The target is the P/Homo B domain of the dibasic-processing endoprotease from Yarrowia lipolytica.

Target sequence: VNNQTSFHSEVKTVSQKVKYNEPLKSVITVTRDDLDKVNFKRAEHITAVLNLEASYRGHVRVLLKGPRGVVSELAALRRDDRSKDGYDNWAFMSVAHWADEGEGDWELTVENTGEQDQVELVNWQLNVFGEQKD

Starting nanobody binder, numbered sequentially along the chain: QVQLVESGGALVQPGGSLRLSCAASGFTFSISRFRWYRQAPGKEREWVAGISATGSFISYEDSVEGRFTISRDDARNTVYLQMNSLKPEDTAVYYCAANFIDEPLGPQKYWGQGTQVTVSS

Structure prediction before any mutation:
């Protein structure tokens, strides 16, 4: 058996609009039971798969805070990204949470910085990849 | 079995109208986001329009906004693209696509086979 494993959360359905300059937060909690079922030891990277509607994609900022308080920026503001296509089953990857044991609250924050923009967080899923216990 | 079947493509004169349909089966329609794309010969496939799972968010590529209307009928598991004021540059194969995250299977994306729209004088 290889020394790698992963945990894949239930899909968190949100279906809420993100108002201008009012960050929307959504939490997925990973339990000890969750991690024990896959023999998870510690994280090497994570992905967050998002479905998000946006009238101006580059005005949307996405952050992920892990259980130990480390914050990674999954999507930065991009002035030139005028896509109206949003994030469509978009897998964001982060290595900022390396060595996190994984248990606890993972908090997604979505910011809408466009006053005339429409933004909606539809759902997301957390995936944590790392070493398994011996 | 997942299927997306487009229909309604035809030859039409400039200024004409067509309604495309995308009949969906084999997956949960109500949680799916739908998109129309098109691909002209020798060109890359481009996004045309999108509609959210609830229908509350609708968006269009700039060149079709005001002329095309995407809609969904959850009772018939069907997505529509009403195309008005058609122009020769709208000539393409039109594709329907569906996206959702399935809790046991994760992210899912499905494509239809396409339907040909030809706008010619």

Every structure and outcome here reflects a computed prediction of the interface rather than a laboratory measurement.

What happens when the binder has isoleucine in place of Arg33 and tyrosine in place of Pro107? Arg33, in CDR1, forms salt bridges with target Glu53 and Asp88, while Pro107, in CDR3, rests against target Val49 and Asn89.

The predicted effect is negative, and the starting design remains the parent sequence. The variant cannot be placed reliably on the target. Removing a positive charge from an acidic patch may contribute, but so may the bulky tyrosine.

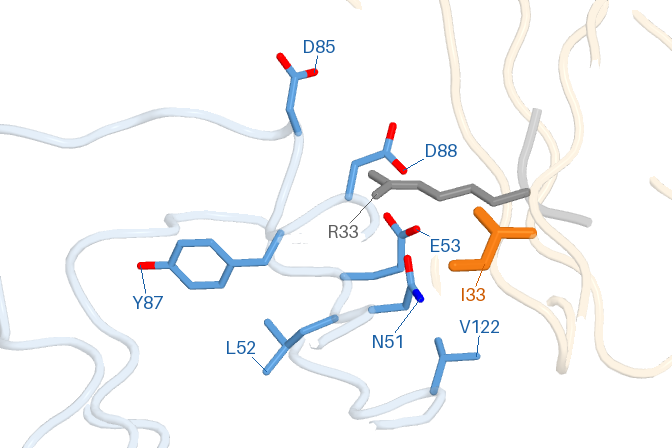
Isoleucine (orange) in place of binder Arg33 (gray), with target residues including Glu53, Asp85 and Asp88 in blue. Only one of the repeated predictions is pictured each time, with dashes for its possible hydrogen bonds; a bond that most other predictions lack is treated as absent in the text.

How does the binder fare with arginine in place of Ser52 and asparagine in place of Phe100? Ser52, in CDR2, lies against target Glu53, and Phe100, in CDR3, only grazes target Asn89.

This is a poorer predicted binder, so neither change is kept. Its position on the target is uncertain. Although arginine could in principle pair with Glu53, it may be too large here, and the loss of the aromatic ring could also matter.

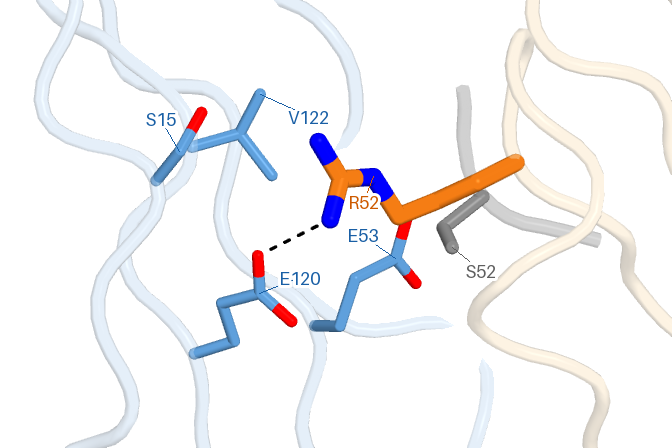
Arginine in place of binder Ser52, with target Ser15, Glu53, Glu120 and Val122.

What does tryptophan in place of Phe100 do alone, at a binder position that just brushes target Asn89?

The predicted effect is neutral, and the parent sequence stands. Tryptophan makes the same faint contact, which suggests that the larger ring finds no additional surface to cover.

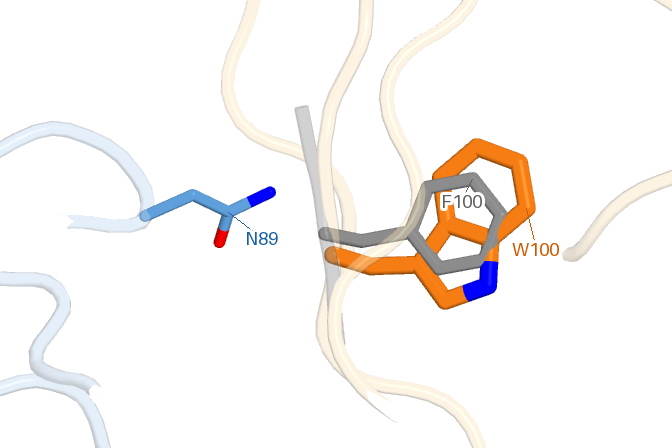
Tryptophan in place of binder Phe100, with target Asn89.

What follows from glutamate in place of Arg33 and asparagine in place of Phe57? Binder Arg33 pairs with target Glu53 and Asp88, and the CDR2 ring of Phe57 covers target Glu53, Ala54, Ser55 and Gln118.

The result is a poorer predicted binder, with no dependable bound arrangement, and it is dropped. Charge repulsion at the acidic patch and the loss of a broad packing surface are both plausible causes.

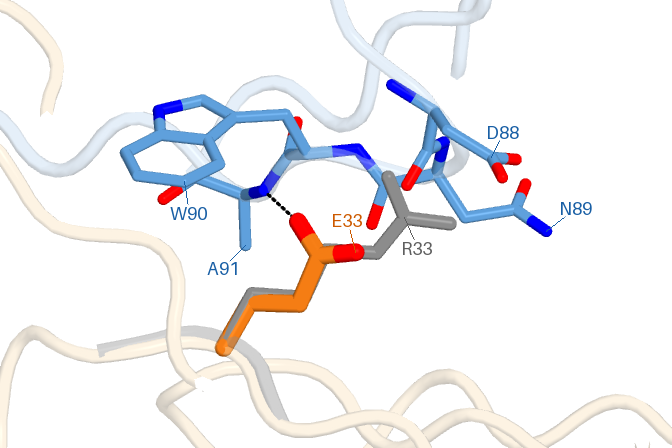
Glutamate in place of binder Arg33, with the old binder overlaid on the new pose and target Asp88, Asn89, Trp90 and Ala91 drawn.

What about asparagine in place of Ser56 and arginine in place of Glu103? Binder Ser56, in CDR2, hydrogen-bonds to target Glu120. Glu103, in CDR3, touches target Val11 and sits near the like charge of target Glu10.

Predicted binding is about the same, so the parent sequence stays. Asn56 only skims target Lys17, and Arg103 finds no lasting partner. Relief from repulsion may be offset by the lost contacts.

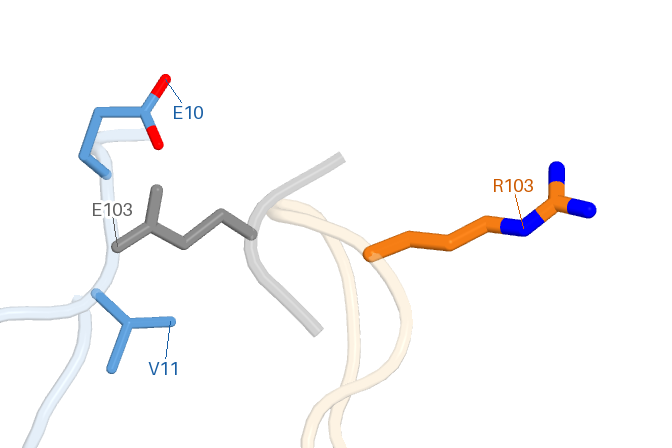
Arginine in place of binder Glu103, with target Glu10 and Val11.

How does the binder respond to asparagine in place of Phe57 and glutamine in place of Pro107? The phenylalanine lies across target Glu53 to Ser55 and Gln118, and the proline meets target Val49 and Asn89.

The pair has a negative predicted effect and is discarded. No trustworthy pose emerges, perhaps because flexible polar side chains replace two packing rings, though their shares cannot be separated.

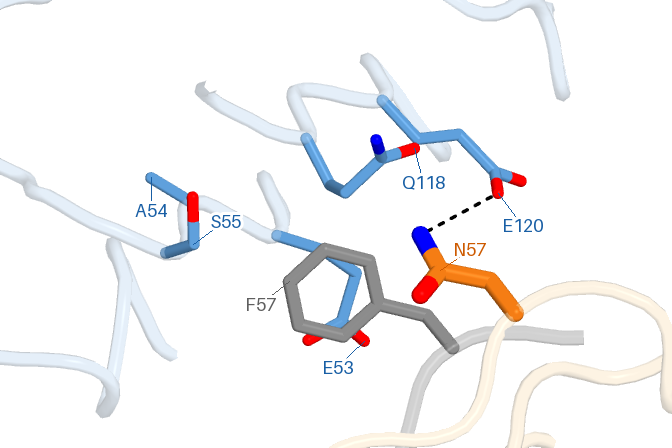
Asparagine in place of binder Phe57, with target Glu53, Ala54, Ser55, Gln118 and Glu120.

What comes of leucine in place of Ile101, a binder CDR3 residue that sits against target Val11 and Val49?

This is a better predicted binder and becomes the parent sequence. Leucine keeps both valine contacts and reaches target Trp124, while the backbone of binder Tyr60 gains a hydrogen bond to target Lys84. Its different branching seems to suit the hydrophobic patch in this setting.

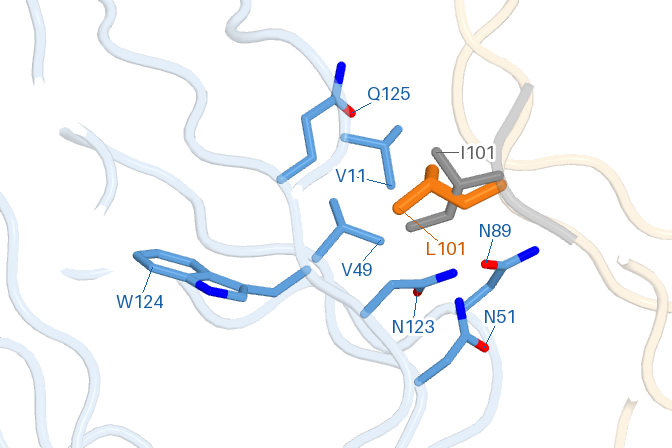
Leucine in place of binder Ile101, with target residues including Val11, Val49 and Trp124.

What is the effect of threonine in place of Asn99 and arginine in place of Glu103? In the binder's CDR3, Asn99 hydrogen-bonds to and presses against target Asp88. Glu103 touches target Glu10 and Val11, bonding to the latter's backbone.

The predicted effect is negative, and the parent sequence is retained. Thr99 keeps the hydrogen bond without the packing, and Arg103 makes no stable contact. Lost contacts at either position could account for the decline.

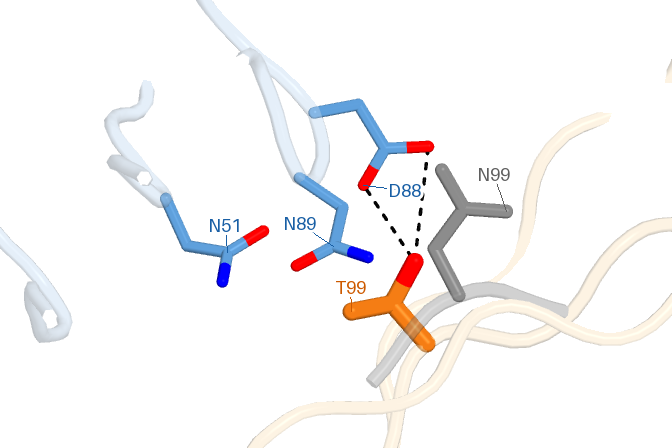
Threonine in place of binder Asn99, with target Asn51, Asp88 and Asn89.

What if the binder carries leucine in place of Phe100 and asparagine in place of Leu101? Phe100 now bonds through its backbone to target Asn89, and Leu101 contacts target Val11, Val49 and Trp124.

The prediction hardly moves, and neither change is adopted. Leu100 has no consistent contact, and Asn101 retains only Val11. New contacts elsewhere, including binder Tyr37 with target Asp88, may compensate for the thinner packing.

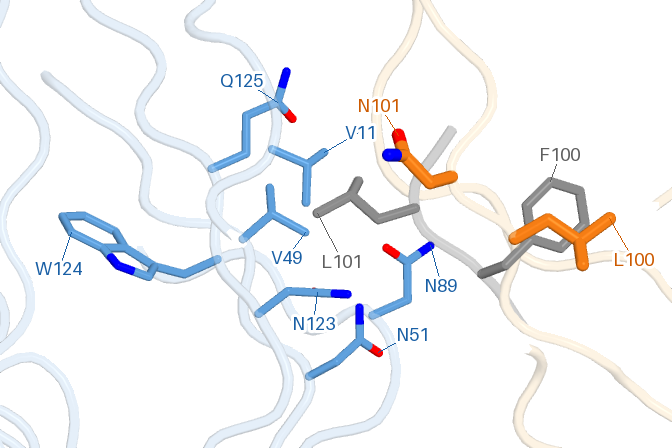
Asparagine in place of binder Leu101 and leucine in place of Phe100, with target residues including Val11, Val49 and Asn89.

How do threonine in place of Asn99 and tryptophan in place of Phe100 behave together? Binder Asn99 bonds to and leans on target Asp88, and the Phe100 backbone bonds to target Asn89.

They give a far better predicted binder, which becomes the parent sequence. Both positions keep their contacts, while binder Arg33 gains a salt bridge to target Asp85 and binder Arg35 settles against Asp88, with some other contacts lost. Neither change brought a gain in its earlier trial, so they may act jointly, perhaps by reshaping CDR3.

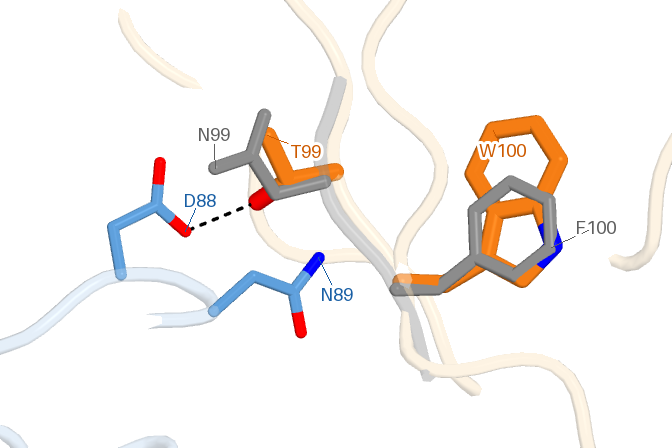
Threonine in place of binder Asn99 and tryptophan in place of Phe100, with target Asp88 and Asn89.

What results from asparagine in place of Thr99 and leucine in place of Trp100? Binder Thr99 engages target Asp88, and the Trp100 backbone bonds to target Asn89.

The predicted effect is strongly negative, so Thr99 and Trp100 stay. Asn99 bonds to target Asn51 and Asp88, but Leu100 scarcely reaches Asn89, and binder Arg33 loses its links to target Asp85. This fits the idea that the threonine and tryptophan support the surrounding interface together.

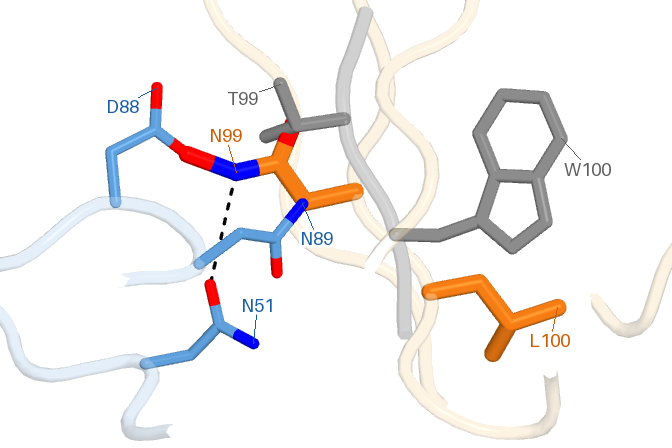
Asparagine in place of binder Thr99 and leucine in place of Trp100, with target Asn51, Asp88 and Asn89.

What happens with proline in place of Ala53 and isoleucine in place of Leu101? Binder Ala53, in CDR2, has no regular target contact, and Leu101 at this point touches target Val11 and Val49.

A slightly better predicted binder results, and both changes are carried forward. Pro53 meets target Val122, and Ile101 adds target Gln125 to the two valines. Since leucine earlier outperformed isoleucine, the proline may supply the gain, but this trial does not isolate it.

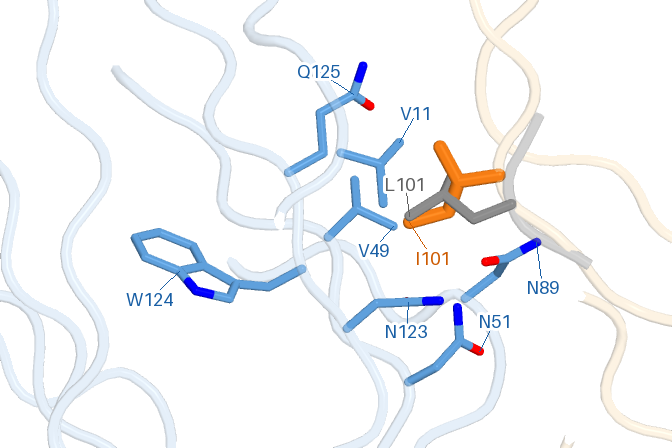
Isoleucine in place of binder Leu101, with target residues including Val11, Val49 and Gln125.

How does the binder do with glutamate in place of Asp102 and arginine in place of Glu103? Asp102, in CDR3, has no steady partner, while Glu103 lies against target Glu10 and Val11 and bonds to the Val11 backbone.

The predicted effect is negligible, leaving the parent sequence as it is. Glu102 brushes Val11, and Arg103 forms a salt bridge with Glu10. That gain may be balanced by losing the backbone bond and the bridge from binder Glu65 to target Lys84.

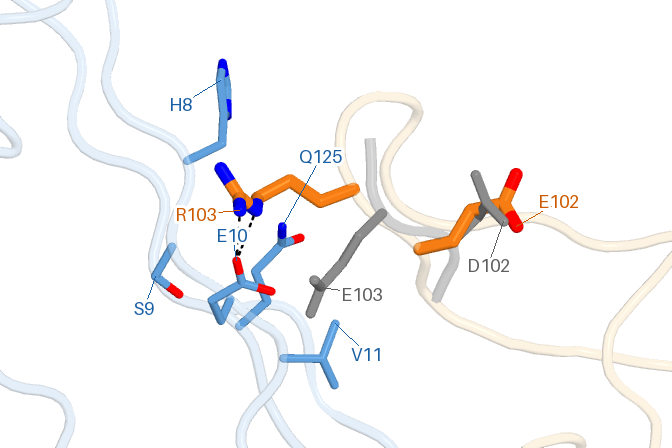
Arginine in place of binder Glu103 and glutamate in place of Asp102, with target residues including Glu10 and Val11.

What do histidine in place of Arg33 and leucine in place of Phe57 bring? Binder Arg33 bridges to target Glu53 and Asp88 and bonds to the backbones of Asp85 and Tyr87. Binder Phe57 covers target Glu53, Ala54, Gln118 and Glu120.

The variant is a far poorer predicted binder and is set aside. It has no convincing placement on the target. Histidine is shorter than arginine and mostly uncharged, and leucine lacks a flat ring, so either could weaken the fit.

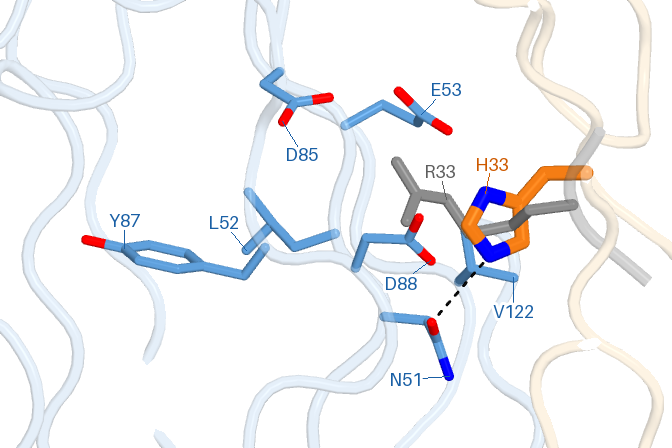
Histidine in place of binder Arg33, with target residues including Glu53, Asp85, Tyr87 and Asp88.

What about valine in place of Arg33 with arginine in place of Glu103? Binder Arg33 holds its network around target Glu53 and Asp88, and Glu103 adjoins target Glu10 and Val11.

Predicted binding is roughly level, and the parent sequence is unchanged. Val33 makes only glancing contact with target Glu53 and Val122, whereas Arg103 bridges to Glu10 and bonds to the backbone of target His8. These gains may offset the lost network, or Arg33 may be less essential than its contacts suggest.

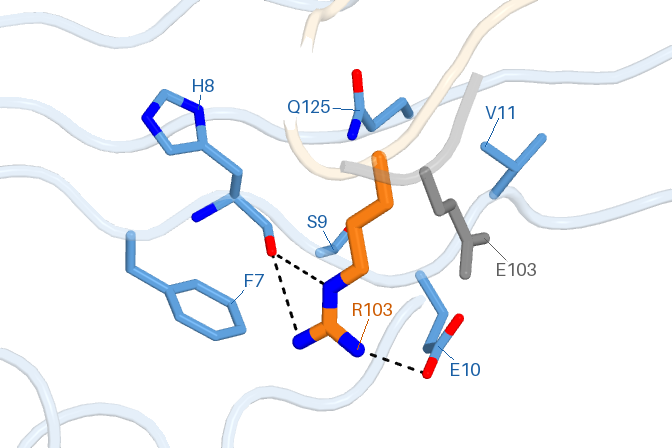
Arginine in place of binder Glu103, with target residues including His8, Ser9 and Glu10.

What is the outcome of arginine in place of Glu103 and phenylalanine in place of Pro104? Binder Glu103 still sits against target Glu10 and Val11, and its CDR3 neighbour Pro104 has no persistent contact.

The predicted effect is positive, and both changes enter the parent sequence. Arg103 lies along target His8, Ser9 and Glu10, bridging to Glu10 and bonding to the His8 backbone, while its own backbone bonds to target Gln125. Phe104 rests on His8. Arginine gave no net gain in other pairings, so the ring may add useful packing or help seat it.

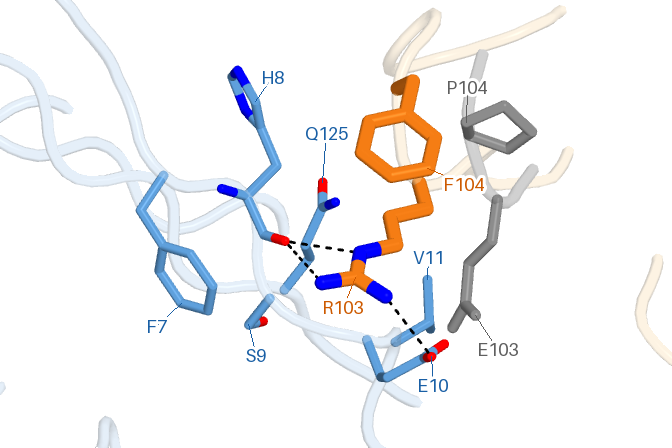
Arginine in place of binder Glu103 and phenylalanine in place of Pro104, with target residues including His8, Glu10 and Gln125.

What follows from methionine in place of Phe34 and serine in place of Thr54? Binder Phe34, in CDR1, makes no sustained target contact, and Thr54, in CDR2, grazes target Ser15 and Glu120.

This is neither a better nor a poorer predicted binder, and it is not kept. Met34 also lacks a partner, and Ser54 just reaches Glu120, so both positions appear peripheral.

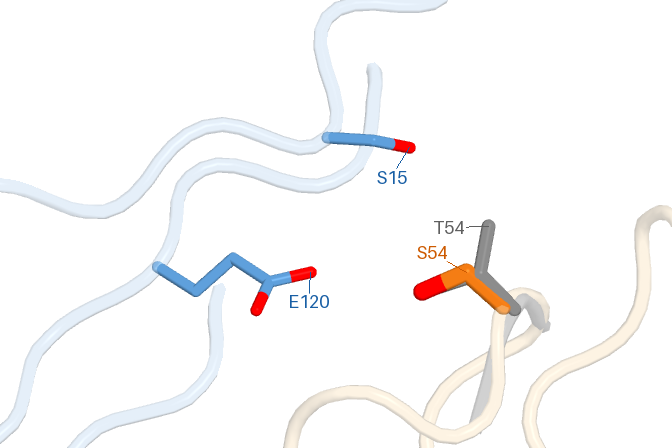
Serine in place of binder Thr54, with target Ser15 and Glu120.

What does alanine in place of Ile101 do? This binder isoleucine now contacts target Val11, Val49, Trp124 and Gln125.

The predicted effect is large and negative, so isoleucine stays. Alanine reaches only Val11, and binder Pro53 loses contact with target Val122. A methyl group probably leaves the patch underfilled. Asparagine was tolerated here with equally sparse contact, but it is larger and came with another change in a different parent sequence.

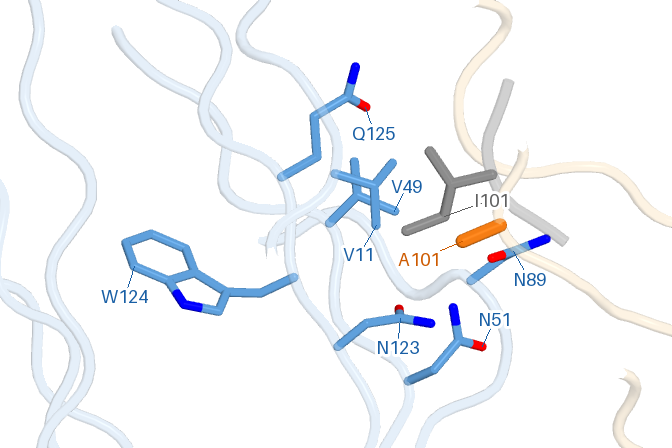
Alanine in place of binder Ile101, with target residues including Val11, Val49, Trp124 and Gln125.

The best design overall is a far better predicted binder than the start, and differs from it by Pro53, Thr99, Trp100, Arg103 and Phe104.

Final sequence: QVQLVESGGALVQPGGSLRLSCAASGFTFSISRFRWYRQAPGKEREWVAGISPTGSFISYEDSVEGRFTISRDDARNTVYLQMNSLKPEDTAVYYCAATWIDRFLGPQKYWGQGTQVTVSS

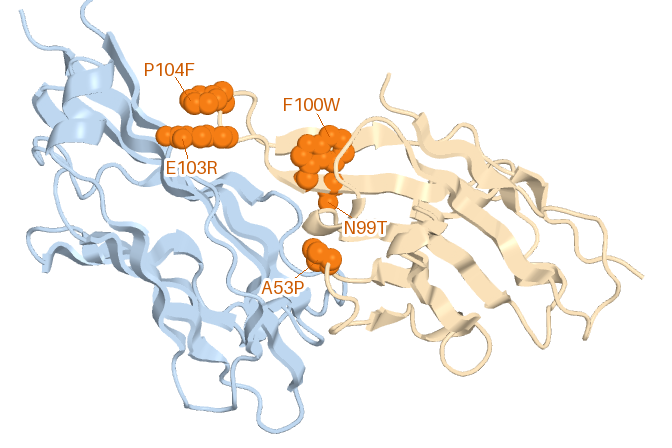
The final complex, with the target pale blue, the binder pale orange and side chains that differ from the start as orange spheres.

The predictions favor a substantial hydrophobic side chain, isoleucine or leucine, at binder position 101 against target Val11 and Val49. They favor binder Thr99 and Trp100 together beside target Asp88 and Asn89, and binder Arg103 and Phe104 together along target His8 to Glu10. Binder Pro53 may add a little against target Val122.

In the modelled interface, binder Arg33, Arg35 and Lys109 supply positive charge to the acidic patch of target Glu53, Asp85 and Asp88, while binder Phe57 and Pro107 provide packing. The binder's framework residues Trp47, Asp62 and Glu65 engage target Lys84, though no trial tests them. The predictions argue against alanine at binder position 101, against giving up the Thr99 and Trp100 pair, and against replacing any two of Arg33, Phe57 and Pro107 at once, at least with the side chains tried.